Biochemist: The target is hydroxymyristoyl-ACP dehydratase from Saprospiraceae: MLKDDFFFITHFLQKESNILLFEIKLNKDHEIFDGHFPDFPIVPGVFTLQMIKELTEYHLNLSMNVISINKLKFLTPINPNEHINLQVEINYTFSESEVYINTASIFSGQITFFKLNKAVYKY

The starting minibinder is: EVEVDFEFVKRALRVLKKVLRKRNPKFMALLAQAFFYYLQGERPSPEAKRKGERILRYLERRLFR

A model of the two together, with the target as the first chain:
């Protein structure tokens, strides 16, 4: 679990029935940054996917596994020394057995770091 | 619409689950680097993708038999 180890939820707002806005704080002292990368810490891209999954699971109180991802974009590296507080917005729907993330993004103010489009999870 | 290389992503997430459970910082860093090389930017170079693929294969061999 990255939640409560790599990042901590500091604020939550359900903007609409299907739009979640989390504020999170990164653990800049996390051991991953010793190797990724010395003197220039960058949040691993695979961690951004895992954080969105964990935030969605937390809100829905369920466990889910990825089935497909249509598109993802790494726009700007996340350096926790420059941006320790992040916003994560998740636009989702769900059915009996699947969660659909239509869009999700990780940003800070007007800077967008990561975007995810049309991801499907099974629960 | 353009599909992402989901098989690489799925493999990386499977490795992540194992690495987080075992709390192996070197393997965690290698996984992060593999993902970085394979998906750096919107259109990673073929050389970067090969490097990421080699690292991911190494991790799979070490973590799964």
């Amino acid at each position: 679990m990255l939640k409560d180890d790599f990042f901590f939820i500091t604020h939550f707002l359900q903007k609409e029935s299907n739009i979640l806005l989390f504020e999170i704080k990164l653990n800049k002292d996390h051991e991953i940054f010793d190797g990724h990368f010395p003197d220039f810490p960058i949040v691993p891209g695979v961690f951004t996917l895992q954080m969105i999954k964990e935030l969605t699971e937390y809100h829905l109180n369920l466990s889910m596994n990825v089935i497909s991802i249509n598109k993802l974009k790494f726009l700007t590296p996340i350096n926790p020394n420059e941006h320790i507080n992040l916003q994560v917005e998740i636009n989702y729907t769900f059915s009996e057995s699947e969660v659909y993330i239509n869009t999700a993004s990780i940003f800070s103010g007007q800077i967008t770091f990561f975007k995810l489009n049309k991801a499907v999870y099974k629960y | 619409e353009v599909e992402v290389d989901f098989e690489f992503v799925k493999r990386a997430l499977r490795v992540l689950k194992k690495v987080l459970r075992k709390r192996n910082p070197k393997f965690m860093a290698l996984l992060a680097q593999a993902f970085f090389y394979y998906l750096q930017g919107e259109r990673p170079s073929p050389e970067a993708k090969r490097k990421g693929e080699r690292i991911l294969r190494y991790l799979e061999r070490r973590l799964f038999r």

Every structure and outcome here is predicted, not measured.

The first step is M28L with L31V. Binder M28 rests on target I32 and F47, and L31 on target V46. Quick check: gain, loss or wash?

Structural biologist: A predicted gain, so both mutations enter the running best. L28 keeps the same partners, while the shorter V31 only grazes V46. Binder E1 and L13 gain contacts with target K73 and L49, so the binder may settle differently.

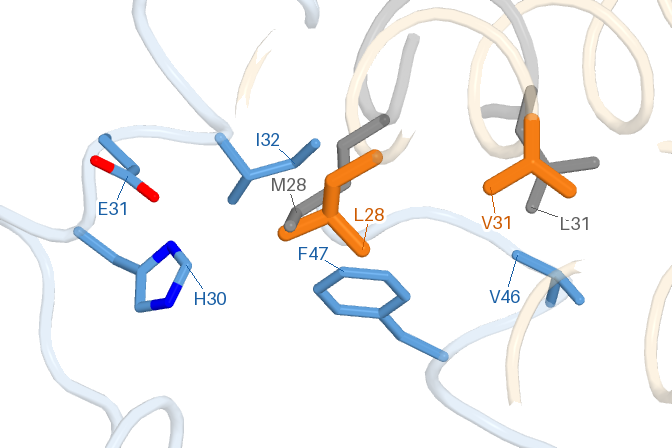
M28L and L31V near target I32, V46 and F47, with old side chains gray, new ones orange and target residues blue. The close-ups each come from a single predicted structure, whose polar contacts are dashed; the text goes by what most predictions agree on, which may be fewer bonds.

Biochemist: Binder F6 lies along target V66 to I69, and A32 against target H36 and P44. Is F6M with A32L favourable?

Structural biologist: No, it is predicted to be very unfavourable. No reliable pose emerges. Leucine may be too bulky for alanine's niche, though F6M could contribute.

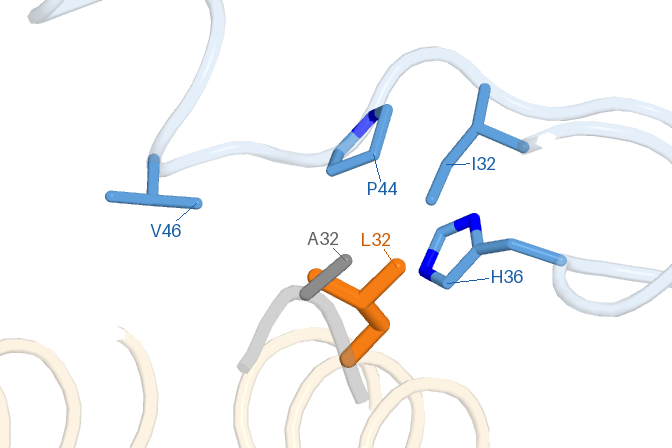
A32L near target H36 and P44.

Biochemist: F6A removes that same ring, and A12L enlarges a residue grazing target V46. True or false: affinity rises.

Structural biologist: False; predicted affinity falls sharply. A6 hardly reaches target I67 to I69, and L12 still only grazes V46. Lost hydrophobic packing on the strand is a plausible cause.

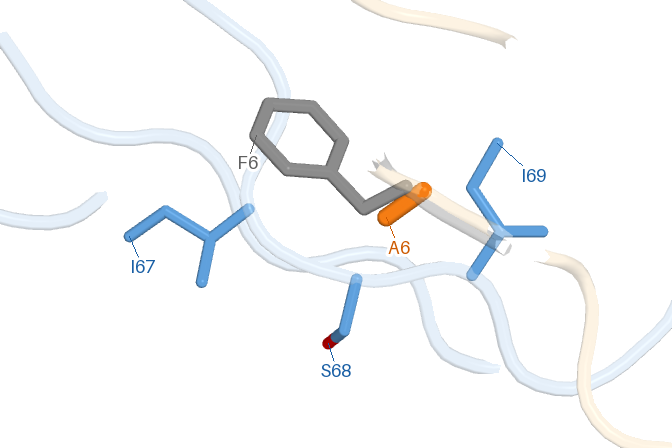
F6A near target I67, S68 and I69, with the old binder laid onto the new pose.

Biochemist: Binder V2 skims target L72, while Q40 hydrogen-bonds to the backbone of target V43 and G45 and touches F74. Does V2W with Q40L strengthen or weaken binding?

Structural biologist: It is predicted to weaken it. W2 finds no stable partner. L40 still touches F74 but lacks the amide for those hydrogen bonds, which probably matters.

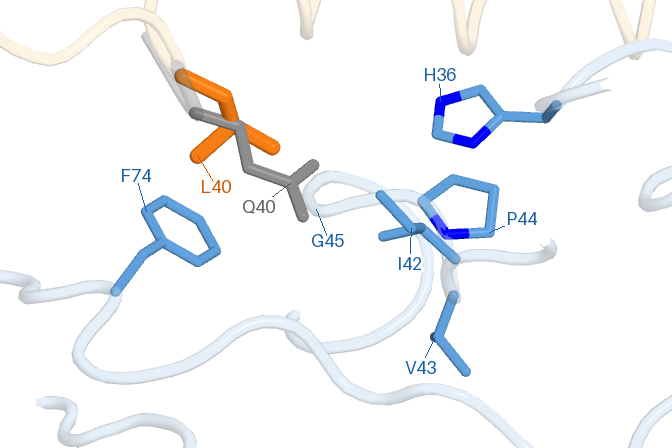
Q40L near target V43, G45 and F74.

Biochemist: Binder L28 contacts target I32 and F47, and Q33 hydrogen-bonds to the backbone of target G35. L28M with Q33E: gain, loss or wash?

Structural biologist: A predicted loss. M28 keeps only F47, and E33 merely brushes target H36. Glutamate cannot donate a hydrogen bond to a backbone carbonyl, so both packing and bonding may suffer.

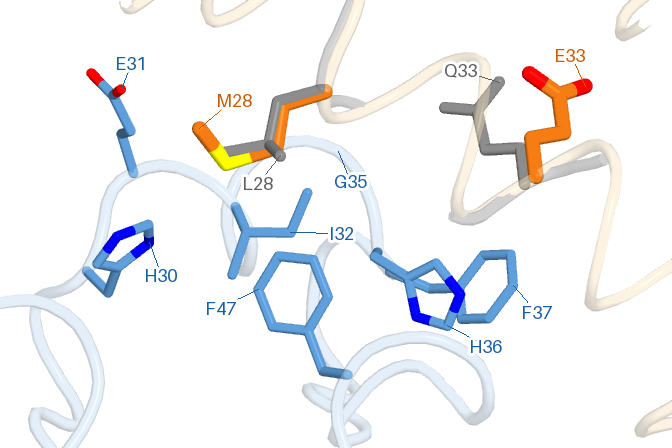
L28M and Q33E near target I32, G35, H36 and F47.

Biochemist: Next come E1K, A29Y, F35L and Q40E. E1 forms a salt bridge with target K73, A29 skims target I32, F35 covers target G45, V46, L49 and F74, and Q40 holds the target backbone. Is the set favourable?

Structural biologist: No, strongly unfavourable in the prediction. The pose is too uncertain to assign blame, but a charge pair, an aromatic ring and a hydrogen-bond donor all go at once.

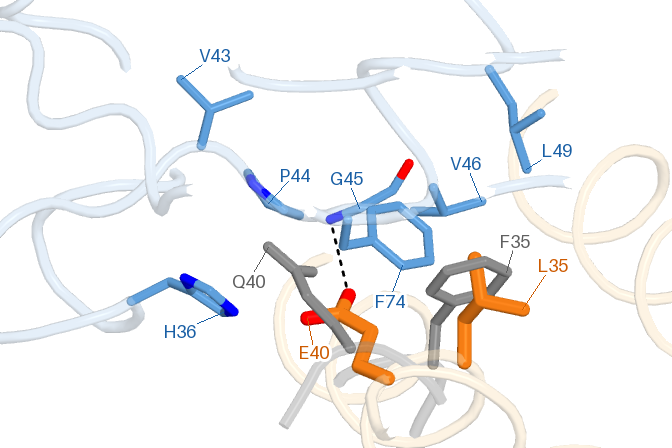
Q40E and F35L near target V43, G45, L49 and F74.

Biochemist: Binder L16 contacts target V46, F47 and Q50; P25 meets target E31; L28 sits on target I32 and F47; Y37 grazes target F37. True or false: L16Y, P25H, L28Y and Y37L boost affinity.

Structural biologist: False; computed affinity drops steeply, with no dependable pose. Two tyrosines may overcrowd the area around F47.

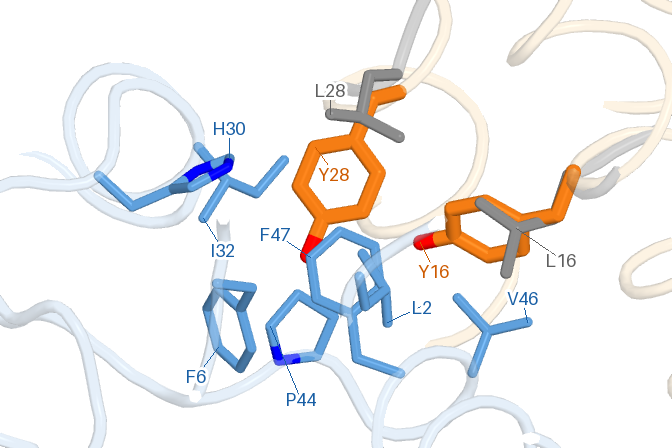
L16Y and L28Y near target I32, V46 and F47, with the variant laid onto the earlier pose.

Biochemist: L28F changes that leucine beside target I32 and F47, and F35Y the ring against target G45, V46, L49 and F74. Stronger or weaker?

Structural biologist: Predicted to be much weaker, and the binder cannot be placed reliably. Position 28 may lack room for a ring, or the new hydroxyl may be buried without a partner.

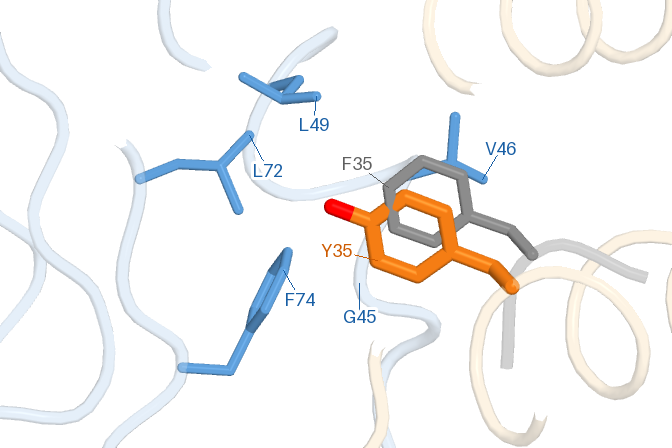
F35Y near target G45, V46, L49 and F74.

Biochemist: Now F6V, P25K, A32S and L39Y. On the target, the old residues touch V66 to I69, E31, the H36 and P44 pair, and, faintly, F74. Gain, loss or wash?

Structural biologist: A modelled loss. K25 gains a salt bridge with target D34 and Y39 reaches target L72, but V6 loses V66 and I69, and S32 loses H36. The lost packing may outweigh the additions.

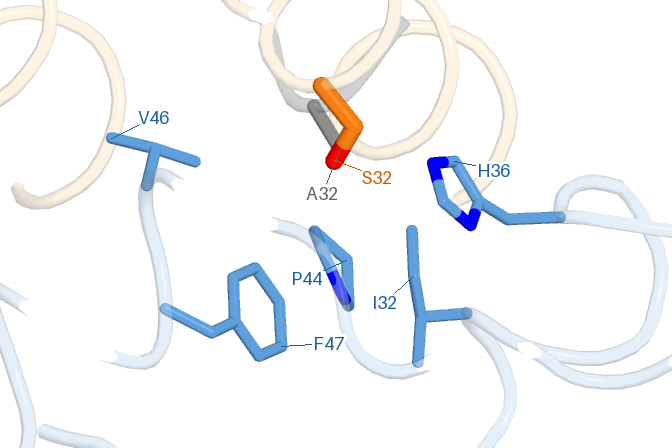
A32S near target H36 and P44.

Biochemist: Binder L13 leans on target L49 and V66, and F35 on the patch including L49 and F74. Is L13S with F35I favourable?

Structural biologist: No, predicted binding is far poorer, without a trustworthy pose. Both mutations remove hydrophobic surface facing L49, which may hollow out the interface.

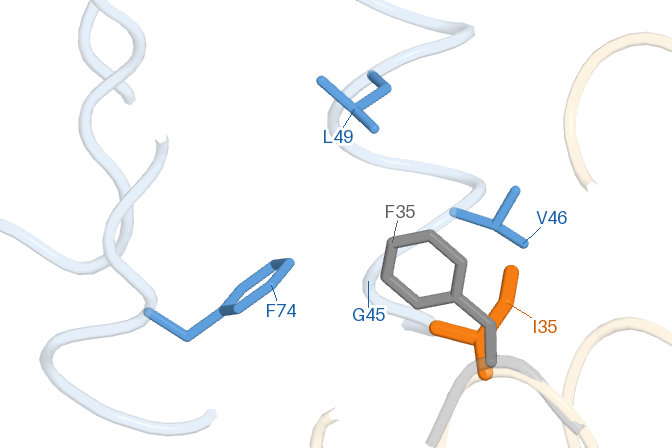
F35I near target V46, L49 and F74, with the variant laid onto the earlier pose.

Biochemist: Binder E1 pairs with target K73, and V9 lightly touches target L49, I69 and L72. True or false: E1D with V9M raises affinity.

Structural biologist: False; expected affinity falls a long way. D1 touches K73 without the salt bridge, M9 presses on I69 and L72, and binder Q40 loses its bond to target V43. The longer methionine might disturb the fit, but its effect is not isolated.

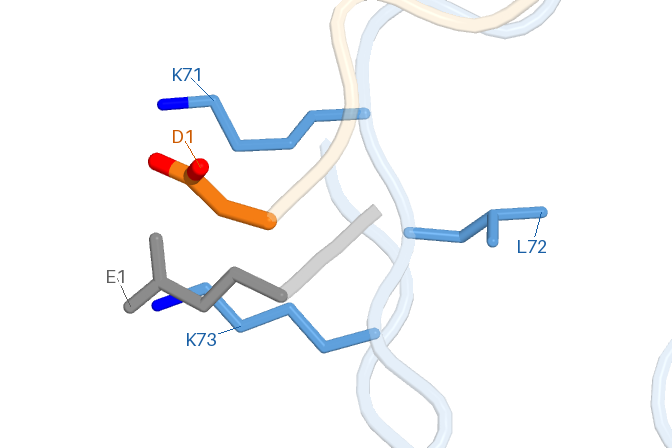
E1D near target K71, L72 and K73.

Biochemist: Consider A12F, L16F, L20K and L28R. A12 grazes target V46, L16 and L28 share target F47, and L20 contacts target L2 and Q50. Does binding strengthen or weaken?

Structural biologist: It is predicted to weaken greatly. No credible pose remains; two rings and two positive charges probably suit this largely hydrophobic surface poorly.

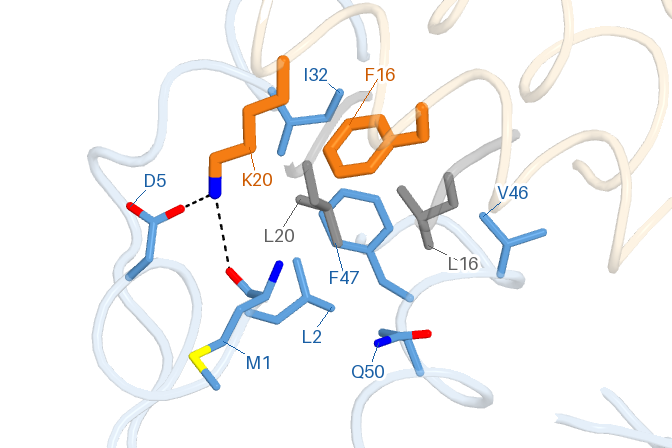
L16F and L20K near target L2, F47 and Q50.

Biochemist: Binder E1 has its bridge to target K73, and V4 lies on target N70, K71 and L72. E1D with V4A: gain, loss or wash?

Structural biologist: A predicted gain, and this becomes the running best. Neither new residue holds a steady contact, but binder K10 now touches target I67 and hydrogen-bonds to its backbone. Releasing the binder's tip may let the first helix sit better. Since E1D appears here too, V9M looks the likelier cause of the earlier drop.

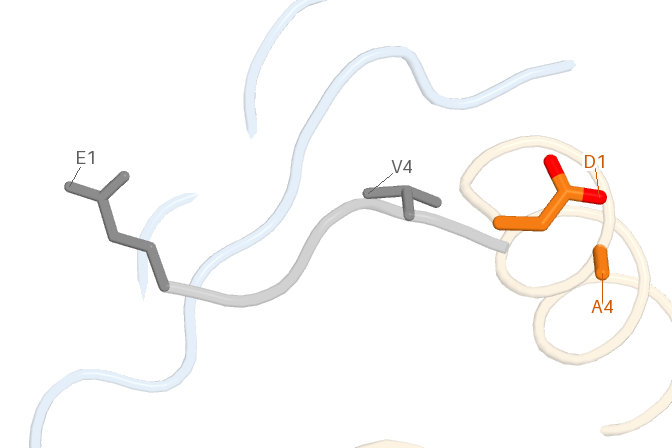
V4A and E1D, with the old binder laid onto the new pose and no target residue close enough to draw.

Biochemist: Binder F6 now contacts target I67 to I69, K17 hydrogen-bonds to target N65, and P25 and A29 skim target E31 and I32. Are F6I, K17E, P25L and A29I favourable together?

Structural biologist: Yes, favourable as modelled, and all four join the running best. I6 rests on I69, L25 on E31, and I29 on target I32 and G35. E17 hydrogen-bonds to target Q50 and forms a salt bridge with target K53. Binder A32 and Q33 also gain hydrogen bonds to target H36 and G35. Charge pairing and fuller packing may both help, though no single mutation can be credited.

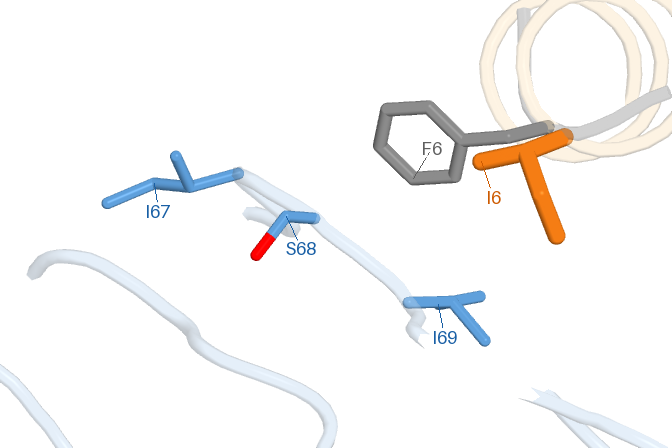
F6I near target I67, S68 and I69.

Biochemist: Binder Q33 bonds to the backbone of target G35, while L39 has no stable partner. True or false: Q33I with L39Q improves affinity.

Structural biologist: False; predicted affinity goes down. Q39 reaches target F74, but I33 cannot make the G35 bond, and binder A32 and Q40 lose theirs too. These hydrogen bonds may support one another.

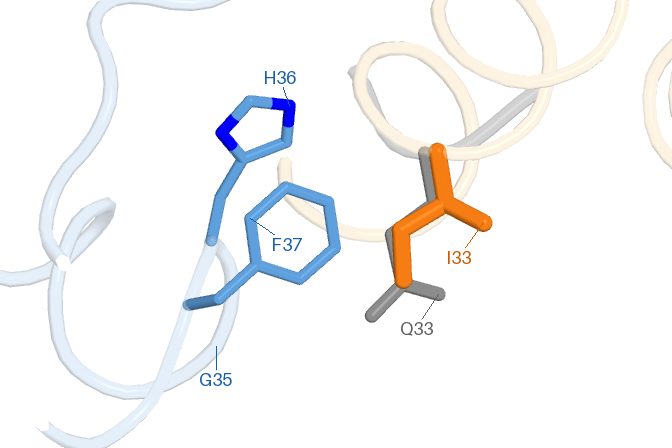
Q33I near target G35, H36 and F37.

Biochemist: Take L13M, E17A, V31F and Q40I. L13 contacts target V46 and L49, E17 engages target Q50 and K53, V31 grazes V46, and Q40 bonds to target V43 and G45. Stronger or weaker?

Structural biologist: Predicted to be far weaker. F31 gains packing on V46, but M13 keeps only L49, A17 loses its partners, and I40 just contacts target F74. Losing two polar anchors is a likely contributor.

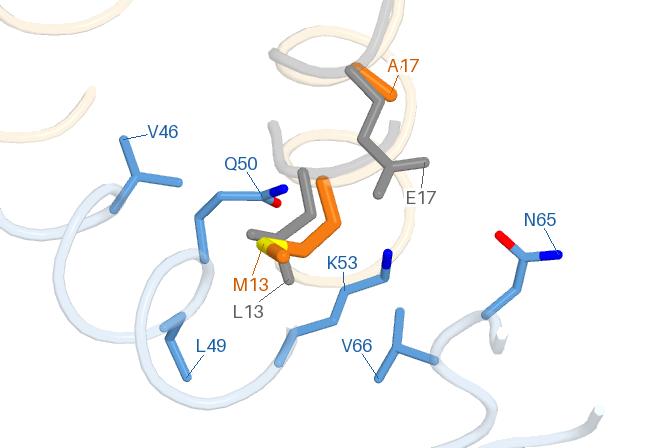
L13M and E17A near target V46, L49, Q50 and K53.

Biochemist: Binder L13 and F35 share target V46 and L49, V31 skims V46, and F36 meets target F37. L13M, V31A, F35M and F36I: gain, loss or wash?

Structural biologist: A large predicted loss. M13 trades V46 for target V66, M35 loses target G45 and L49, and A31 and I36 keep their partners. The hydrogen bonds from binder A32 and Q40 disappear, perhaps because the F35 ring helps seat the second helix.

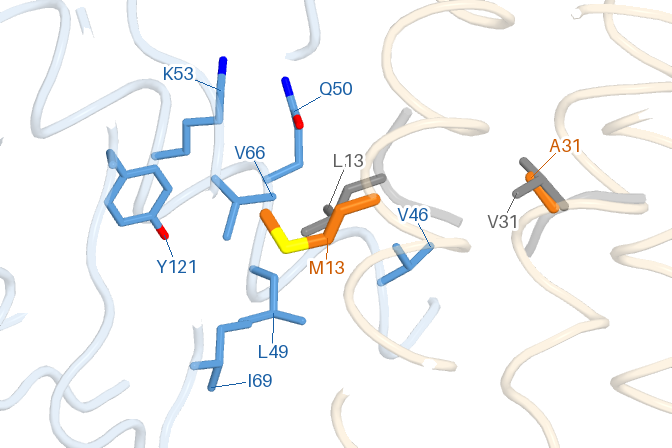
L13M and V31A near target V46, L49 and V66.

Biochemist: Binder I6 touches target I69, A32 nestles against target H36 and P44, L39 is unengaged, and Q40 bonds to the target backbone. Are I6V, A32E, L39V and Q40M favourable?

Structural biologist: No, they are predicted to be unfavourable. The pose shifts: E32 bonds to the backbone of target G45 and V46, but V6 leaves I69, and the hydrogen bonds from binder positions 10 and 40 go. The new bonds apparently fail to compensate.

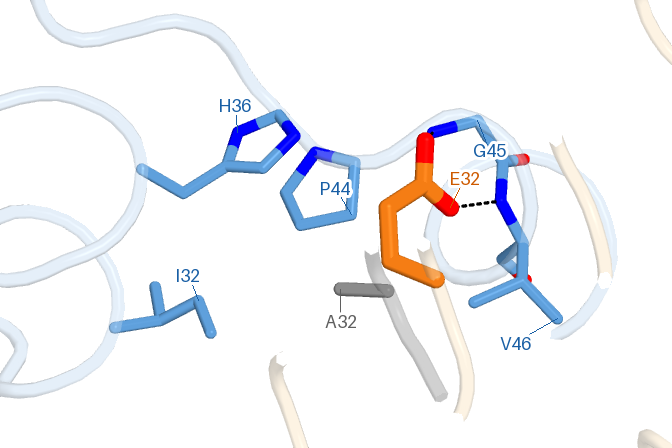
A32E near target H36, P44, G45 and V46.

Biochemist: Binder A12 grazes target V46, and L20 lies against target M1, L2 and Q50. Does A12S with L20M strengthen or weaken binding?

Structural biologist: Neither; predicted binding stays about the same, and the running best stands. Both residues keep their contacts, probably because serine is still small and methionine still hydrophobic.

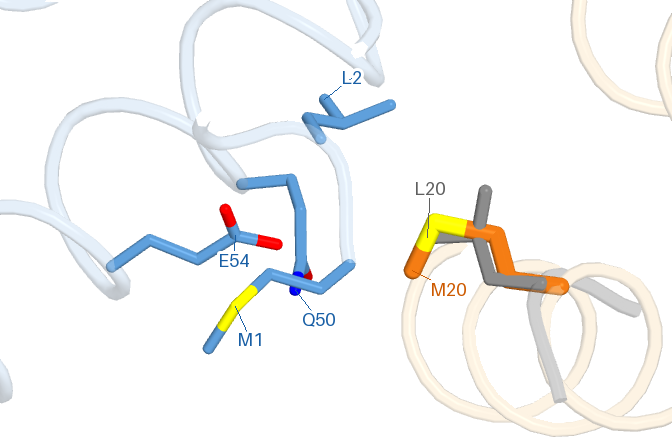
L20M near target M1, L2 and Q50.

Biochemist: Which design is best overall?

Structural biologist: The one carrying E1D, V4A, F6I, K17E, P25L, M28L, A29I and L31V. It is predicted to bind far better than the start, with a confidently modelled interface: DVEADIEFVKRALRVLEKVLRKRNLKFLILVAQAFFYYLQGERPSPEAKRKGERILRYLERRLFR

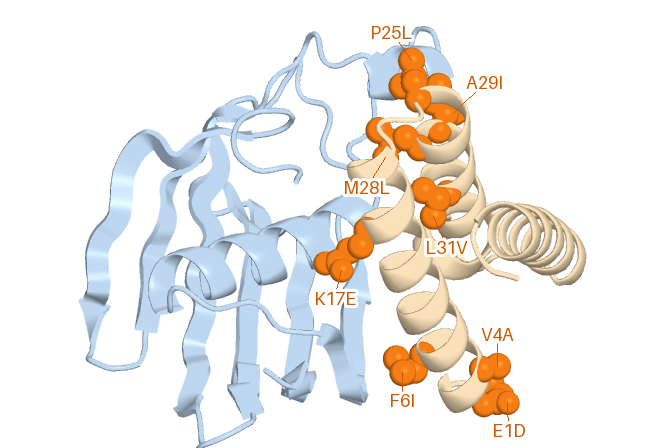
The final complex, with the target pale blue, the binder pale orange and side chains that differ from the start as orange spheres.

Biochemist: What does this target want from a binder?

Structural biologist: The predictions favour a hydrophobic centre, with binder L13, L16, L28 and F35 covering target V46, F47, L49 and F74. Around it they favour aliphatic residues at binder positions 6, 9, 25 and 29, leucine or methionine at 20, and a small alanine at 32, with F36 against target F37.

The favoured polar anchors are binder K10, Q33 and Q40, each bonding to the target backbone, and E17, pairing with target Q50 and K53. Contacts from the binder's tip appear dispensable.

Because the mutations come in groups, individual preferences are inferences. Still, the predictions argue against rings at 16 or 28, charges in the hydrophobic centre, shrinking 6 to valine or alanine, enlarging 32, and replacing F35, Q33 or Q40.